# A nanobody against glycine cleavage system protein H

The surface covered by this nanobody was a patch of strands and loops on glycine cleavage system protein H from Nocardia thailandica, combining small residues, an aromatic ring and polar side chains. Every structure and outcome we will discuss was computed, and nothing was measured.

The target: MPADLQYTKDHLWVRTEPQGSVTIGITDYGQQLLGDIVELVLPSIGAPVQAGSTGFEVSAVAGYRSFDAPVDGAVAETNPEAFRSPGAVDESPYDTWLLRVEPWCPLTGLLGAAEYQALVEADSRV

The starting nanobody: EVQLVESGGGLVQAGGSLRLSCVASGITISGNPLAWYRQPPGNERDWVATIYRTKTYYADSVKGRFTVSRDNAKNTLYLQMNSLEPEDTATYYCWDFTHRIWGQGTLVTVSS

The predicted pose of the binder on its target:
Amino acid sequence: MPADLQYTKDHLWVRTEPQGSVTIGITDYGQQLLGDIVELVLPSIGAPVQAGSTGFEVSAVAGYRSFDAPVDGAVAETNPEAFRSPGAVDESPYDTWLLRVEPWCPLTGLLGAAEYQALVEADSRV
Amino acid sequence: EVQLVESGGGLVQAGGSLRLSCVASGITISGNPLAWYRQPPGNERDWVATIYRTKTYYADSVKGRFTVSRDNAKNTLYLQMNSLEPEDTATYYCWDFTHRIWGQGTLVTVSS
């Protein structure tokens, strides 16, 4: 997993861009838990997202899952490539961003790569 | 006591206009991200419009017809609704993202 990203306990990766926007996708471990992704349900451009509330949803062969937004803000972009071809999340999770958010507050409570790695190892029961 | 109170709803014919107000008491809403949501009969609450500082955002279904604004001196959020359609029939709620509170709602009914 990339060392320069931050992570959530719900298996999202988060990148703060130089201009202050926040790019969000699903981690490699997160997509493995879902299995083959069939559909992404992404919020509309301009729609608000709020930390602790559903930011987007995924339909996969293993089932349906909601992901909480990691930050409060307005949706600036959604990735049309990911929407058209959800399998790209399975193949290249760290290159397949899902949405970008213009934040209204600083990001807090995110995990670094080492902390996220420890969470994955505990959860995978290896 | 902290509350948001919506008003200005009513019955209007398609093509008509209404202006909704949301008055805050017990809190100051100046500078907060604020939104209008609506709940059509028998459906979930849908996002309509957001205002944050000088930026405004609209759902595709209302873009060009609805305008969100605020008057900080009156501690009030507004929604100007023009070219109303029967699909706009819903209970309209305001939401303060900072304080995480809803108003009680105001009913808008658009007849054909």

Numbering runs sequentially along each chain, without an antibody scheme. Changes were always to the binder, and each candidate was built from, and compared with, the best design so far, the incumbent.

At the start, the binder's Pro33, Thr50, Tyr52 and Phe97 gathered around target Trp104. Its framework Trp47 lay across target Gly46, Ala47 and Pro48, while Lys55 formed a salt bridge with target Glu102.

## The aromatic patch and its polar rim

We began with lysine in place of Thr50 and asparagine in place of Tyr57, both in CDR2, plus tyrosine in place of Phe97 in CDR3. Due to these changes, the predicted interaction was badly undermined. Thr50 had touched target Trp104, Tyr57 target Gly46, Ala74 and Glu102, and Phe97 target Pro48, Gln50 and Trp104. No reliable pose remained. Added polarity may have suited this largely nonpolar patch poorly, but we could not blame any one change.

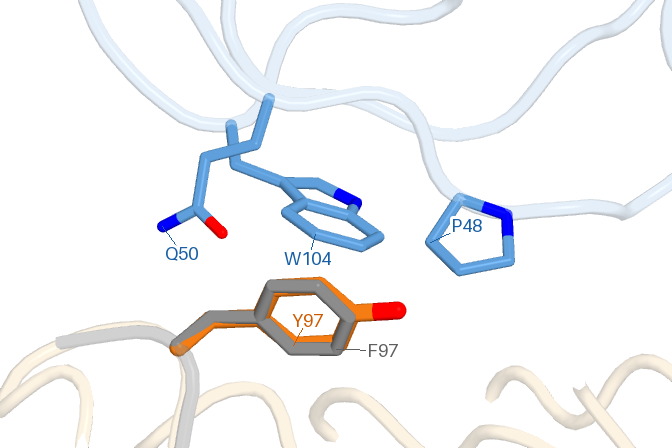
Tyrosine (orange) in place of Phe97 (gray), laid onto the earlier pose beside target Pro48, Gln50 and Trp104 (blue). The close-ups each come from a single predicted structure, whose polar contacts are dashed; only those that persist from model to model count as bonds in the text.

The modeled complex suggested that tryptophan in place of Tyr57, on its own, loosened binding. The larger ring still rested on target Gly46 and Ala74, but tyrosine's hydrogen bond to target Glu102 was gone, plausibly the cost in this setting.

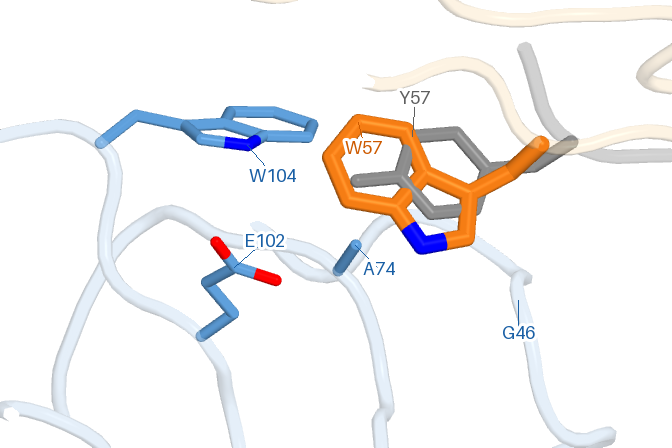
Tryptophan in place of Tyr57, with target Gly46, Ala74, Glu102 and Trp104.

Next came tyrosine in place of Pro33 in CDR1, histidine in place of Lys55 in CDR2 and serine in place of Arg100 in CDR3. The verdict was likely far looser binding, with no dependable pose. Pro33 had met target Trp104, Lys55 had paired with target Glu102, and Arg100 had touched target Gln50 and hydrogen-bonded to the backbone of target Ala51. Shorter, mostly uncharged replacements for lysine and arginine might have missed those partners, though the effects were inseparable.

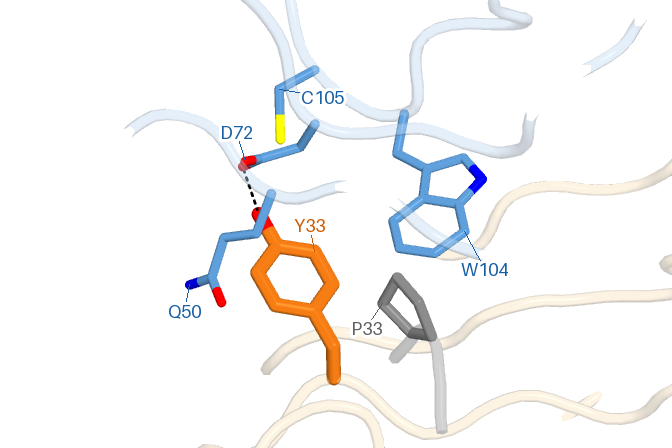
Tyrosine in place of Pro33, with target Gln50, Asp72, Trp104 and Cys105.

Lysine in place of Phe97 made a likely much poorer binder. Phenylalanine had nestled against target Pro48, Gln50 and Trp104, its backbone hydrogen-bonding to that glutamine. With lysine, the complex could not be modeled confidently, perhaps because a charge is costly to bury among rings.

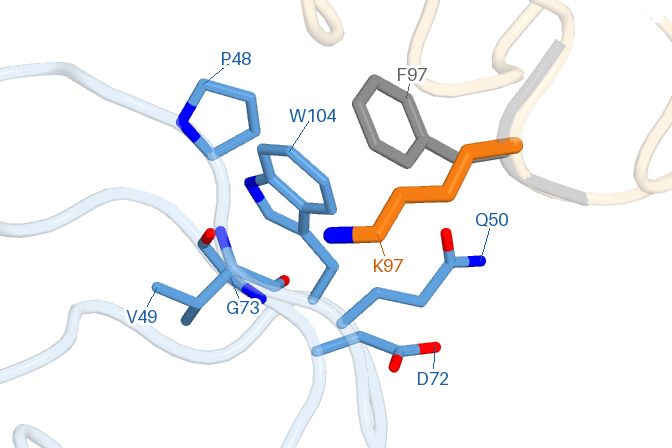
Lysine in place of Phe97, overlaid on the earlier pose near target Pro48, Gln50 and Trp104.

With alanine in place of Pro33, aspartate in place of Tyr52 in CDR2 and glutamine in place of Arg100, the predicted interaction was severely weakened. No trustworthy pose emerged. This candidate removed rings that had lain against target Trp104 and shortened the side chain reaching target Gln50 and Ala51. Any of those losses could have mattered.

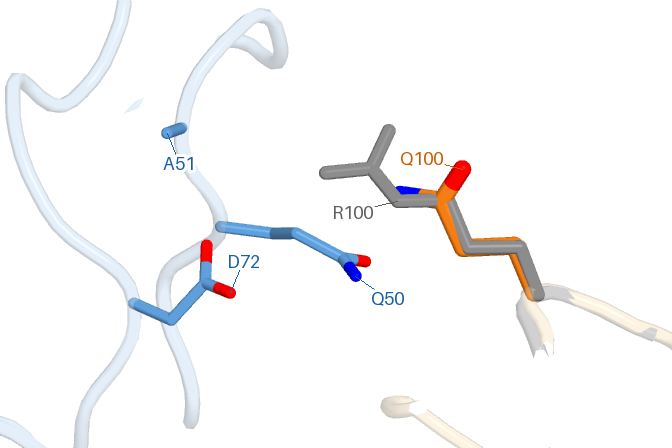
Glutamine in place of Arg100, set on the earlier pose by target Gln50, Ala51 and Asp72.

Modeling suggested that isoleucine in place of Pro33 greatly loosened binding. Proline's contact with target Trp104 gave way to an uncertain pose. Since isoleucine is also nonpolar, proline's compact shape or its restraint on the loop probably mattered.

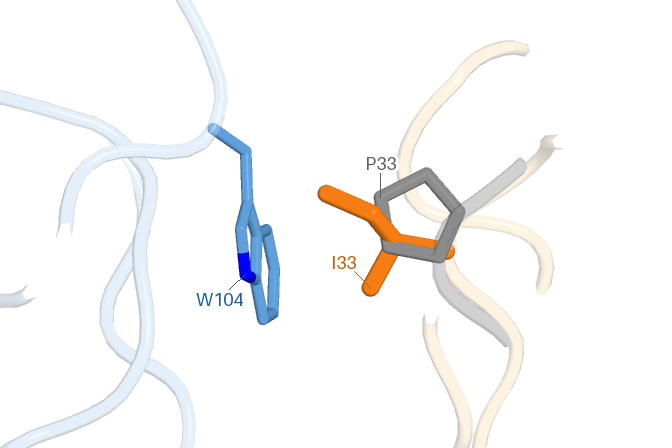
Isoleucine in place of Pro33, superimposed on the earlier pose beside target Trp104.

## CDR2 and CDR3 along the strands and loops

The next candidate had histidine in place of Tyr52, glutamate in place of Arg53 and tryptophan in place of Tyr57, all in CDR2. It came out as likely tighter and became the incumbent. His52 kept a ring against target Trp104, neither residue at position 53 touched the target steadily, and Trp57 covered target Gly46 and Ala74 without the hydrogen bond to target Glu102. Tryptophan alone had fared worse, so one or both companions presumably made the difference, though their contacts did not show how.

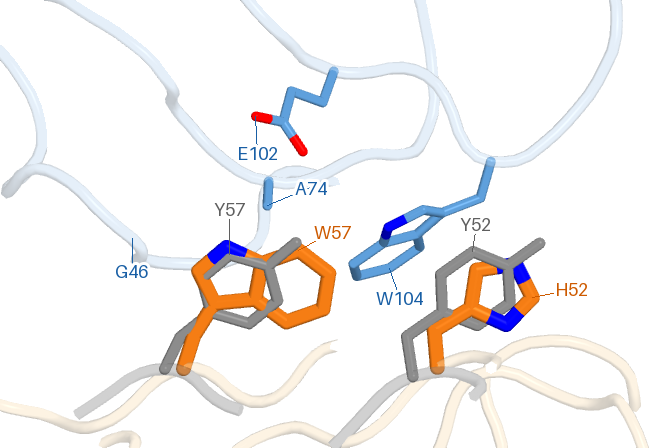
Tryptophan in place of Tyr57 and histidine in place of Tyr52, with target Gly46, Ala74, Glu102 and Trp104.

Tyrosine in place of Arg100 gave a likely far poorer binder. In the new incumbent, this arginine formed a salt bridge with target Asp72. A neutral ring could not supply that charge pairing, which may be why no convincing pose was found.

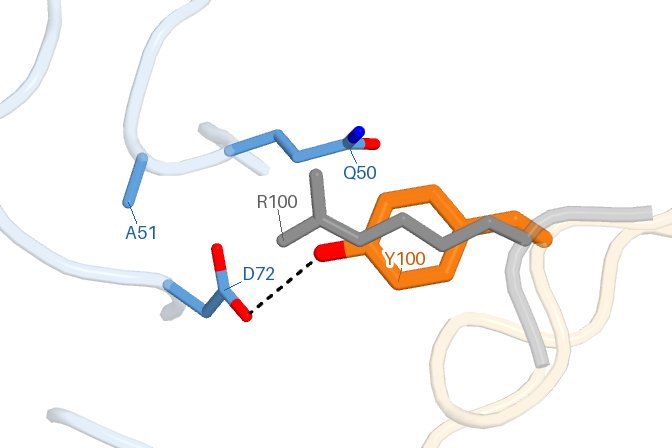
Tyrosine in place of Arg100, with target Gln50, Ala51 and Asp72.

Due to isoleucine in place of Trp57, valine in place of Phe97 and tyrosine in place of Arg100, the modeled interaction was deeply undermined. The pose became unreliable without the rings over target Gly46 and Ala74 and against target Pro48, Gln50 and Trp104, or the bridge to target Asp72. Tyr100 alone had already been very damaging, so we learned little about the other two.

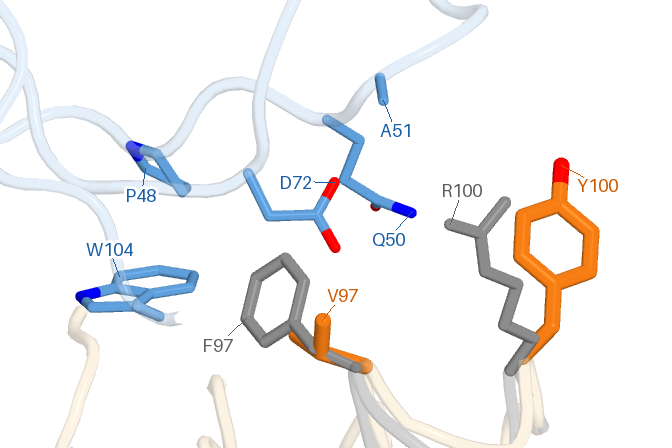
Valine in place of Phe97 and tyrosine in place of Arg100, laid onto the earlier pose near target Pro48, Gln50, Asp72 and Trp104.

The modeled complex suggested that glycine in place of Phe97 tightened binding, and this candidate became the incumbent. Glycine gave up the ring's contacts with target Pro48, Gln50 and Trp104 and made no steady ones itself. Elsewhere, however, framework Tyr37 reached target Pro48, Trp47 reached target Ser44, and Thr50 exchanged its contact with target Trp104 for a hydrogen bond to the backbone of target Gly46. Removing the side chain apparently let the binder settle differently.

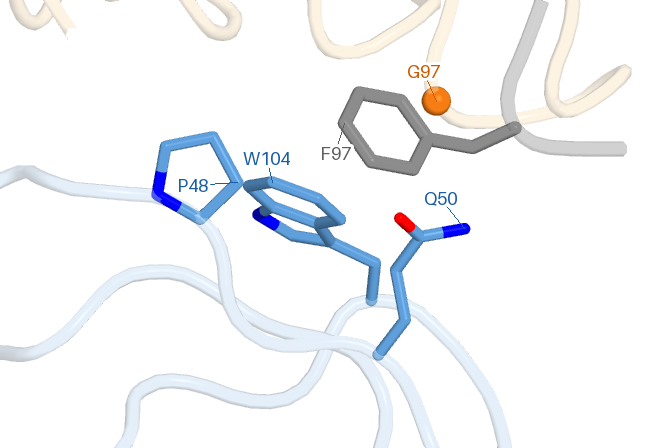
Glycine in place of Phe97, with target Pro48, Gln50 and Trp104.

For proline in place of Glu53, lysine in place of Thr56 and tyrosine in place of Trp57, all in CDR2, the result was likely looser binding. Positions 53 and 56 had no steady target contact before or after. Tyr57 covered target Gly46 and Ala74 as tryptophan had, without regaining its hydrogen bond. The contacts left this decline unexplained.

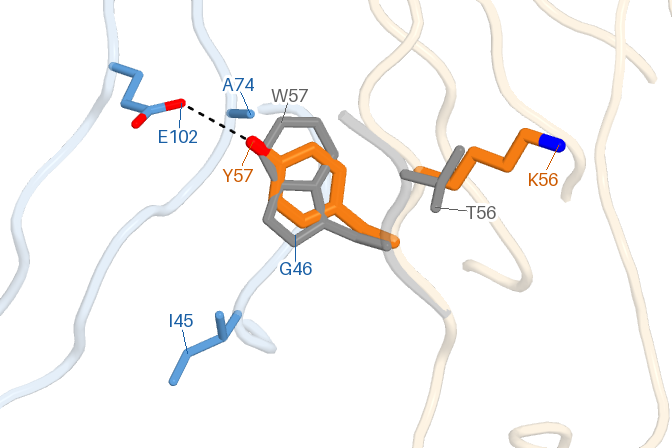
Tyrosine in place of Trp57 and lysine in place of Thr56, with target Ile45, Gly46, Ala74 and Glu102.

Glycine in place of Glu53, tyrosine in place of Trp57 and leucine in place of Gly97 made a likely poorer binder. Position 53 still made no steady contact. Tyr57 kept the packing and recovered the hydrogen bond to target Glu102, Leu97 restored phenylalanine's original contacts, and Trp95 in CDR3 gained a hydrogen bond to target Gln50. Yet Tyr37 and Trp95 left target Pro48, and Thr50 lost its bond to target Gly46. Refilling position 97 may have undone the resettling, although leucine was never tested alone.

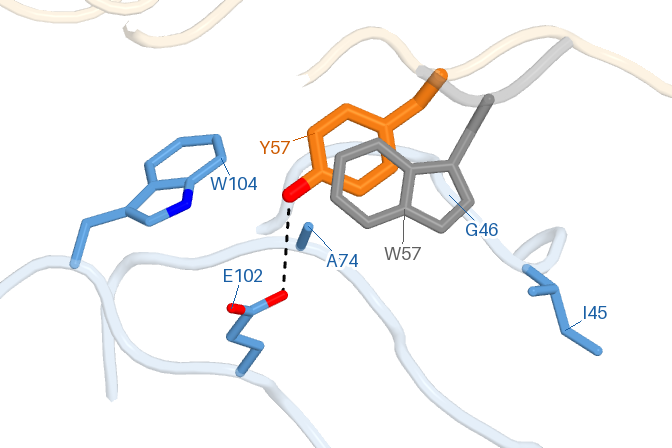
Tyrosine in place of Trp57, with target Ile45, Gly46, Ala74, Glu102 and Trp104.

## Around the target's tryptophan

With lysine in place of Pro33, the predicted interaction was sharply weakened. The small ring against target Trp104 became a long, charged chain, and no credible pose remained. That fitted a need for proline's compactness or rigidity.

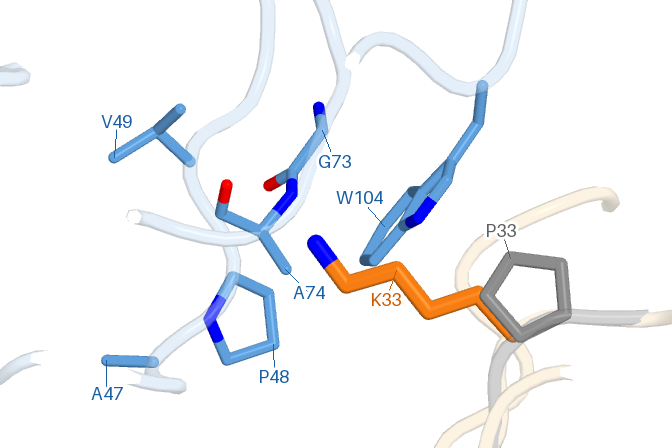
Lysine in place of Pro33, overlaid on the earlier pose near target Pro48, Ala74 and Trp104.

Modeling suggested that tyrosine in place of Pro33, this time alone, greatly loosened binding. An aromatic ring might seem a natural partner for target Trp104, but proline's contact was traded for an unresolved pose. Nonpolar, charged and aromatic replacements had now each fared badly here.

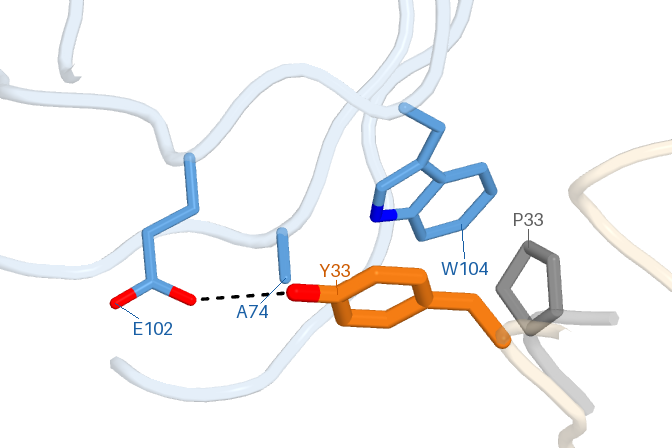
Tyrosine in place of Pro33, with target Ala74, Glu102 and Trp104.

The verdict on histidine in place of Trp95 was likely far looser binding. This CDR3 tryptophan had spanned target Pro48, Gln50 and Trp104, whereas histidine made no lasting contact. Its smaller, more polar ring probably could not cover that surface.

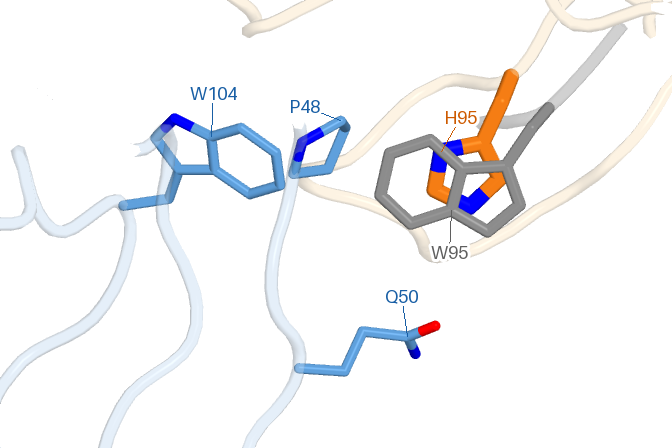
Histidine in place of Trp95, with target Pro48, Gln50 and Trp104.

Serine in place of Asn32 in CDR1, arginine in place of Trp57 and alanine in place of Gly97 gave a likely much poorer binder, with no well-defined pose. Of the old residues, only Trp57 had steadily touched the target, at Gly46 and Ala74. Swapping its flat ring for a flexible, charged chain was a plausible cause, but the other changes could also have altered their loops.

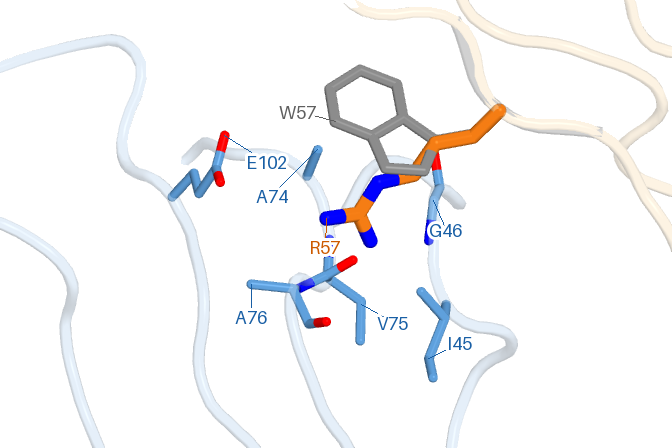
Arginine in place of Trp57, set on the earlier pose near target Gly46, Ala74 and Glu102.

## What this surface asked of a binder

The best design overall carried His52, Glu53, Trp57 and Gly97. It had a confidently modeled interface and was predicted to bind far better than the start.

Its sequence: EVQLVESGGGLVQAGGSLRLSCVASGITISGNPLAWYRQPPGNERDWVATIHETKTWYADSVKGRFTVSRDNAKNTLYLQMNSLEPEDTATYYCWDGTHRIWGQGTLVTVSS

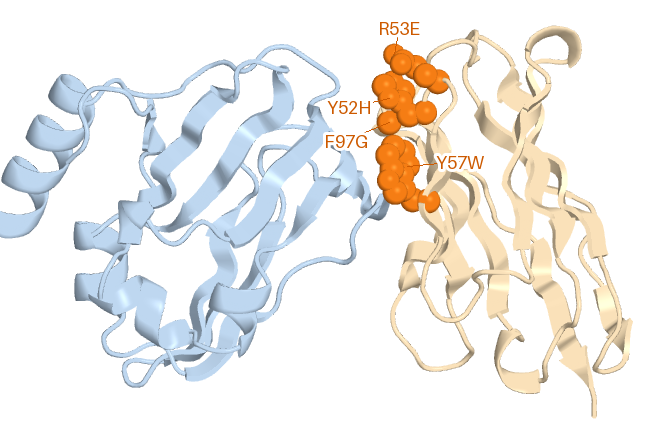
The whole final complex, with the target pale blue, the binder pale orange and side chains that differ from the start as orange spheres.

The predictions favored rings over the nonpolar center: the binder's Pro33, His52 and Trp95 against target Trp104, and its Tyr37, Trp47 and Trp95 around target Pro48. Over target Gly46 and Ala74 they favored a flat aromatic at binder position 57, with tryptophan succeeding only alongside His52 and Glu53.

At the rim, they favored long, positive side chains, Lys55 for target Glu102 and Arg100 for target Asp72, although Lys55 was never changed alone. The binder's small, polar Thr50 met the backbone of target Gly46.

They argued against replacing Pro33, shrinking Trp95, removing the charge of Arg100 or putting lysine at position 97. There they favored glycine, which made no steady contact itself but seemed to let the rest of the binder fit better.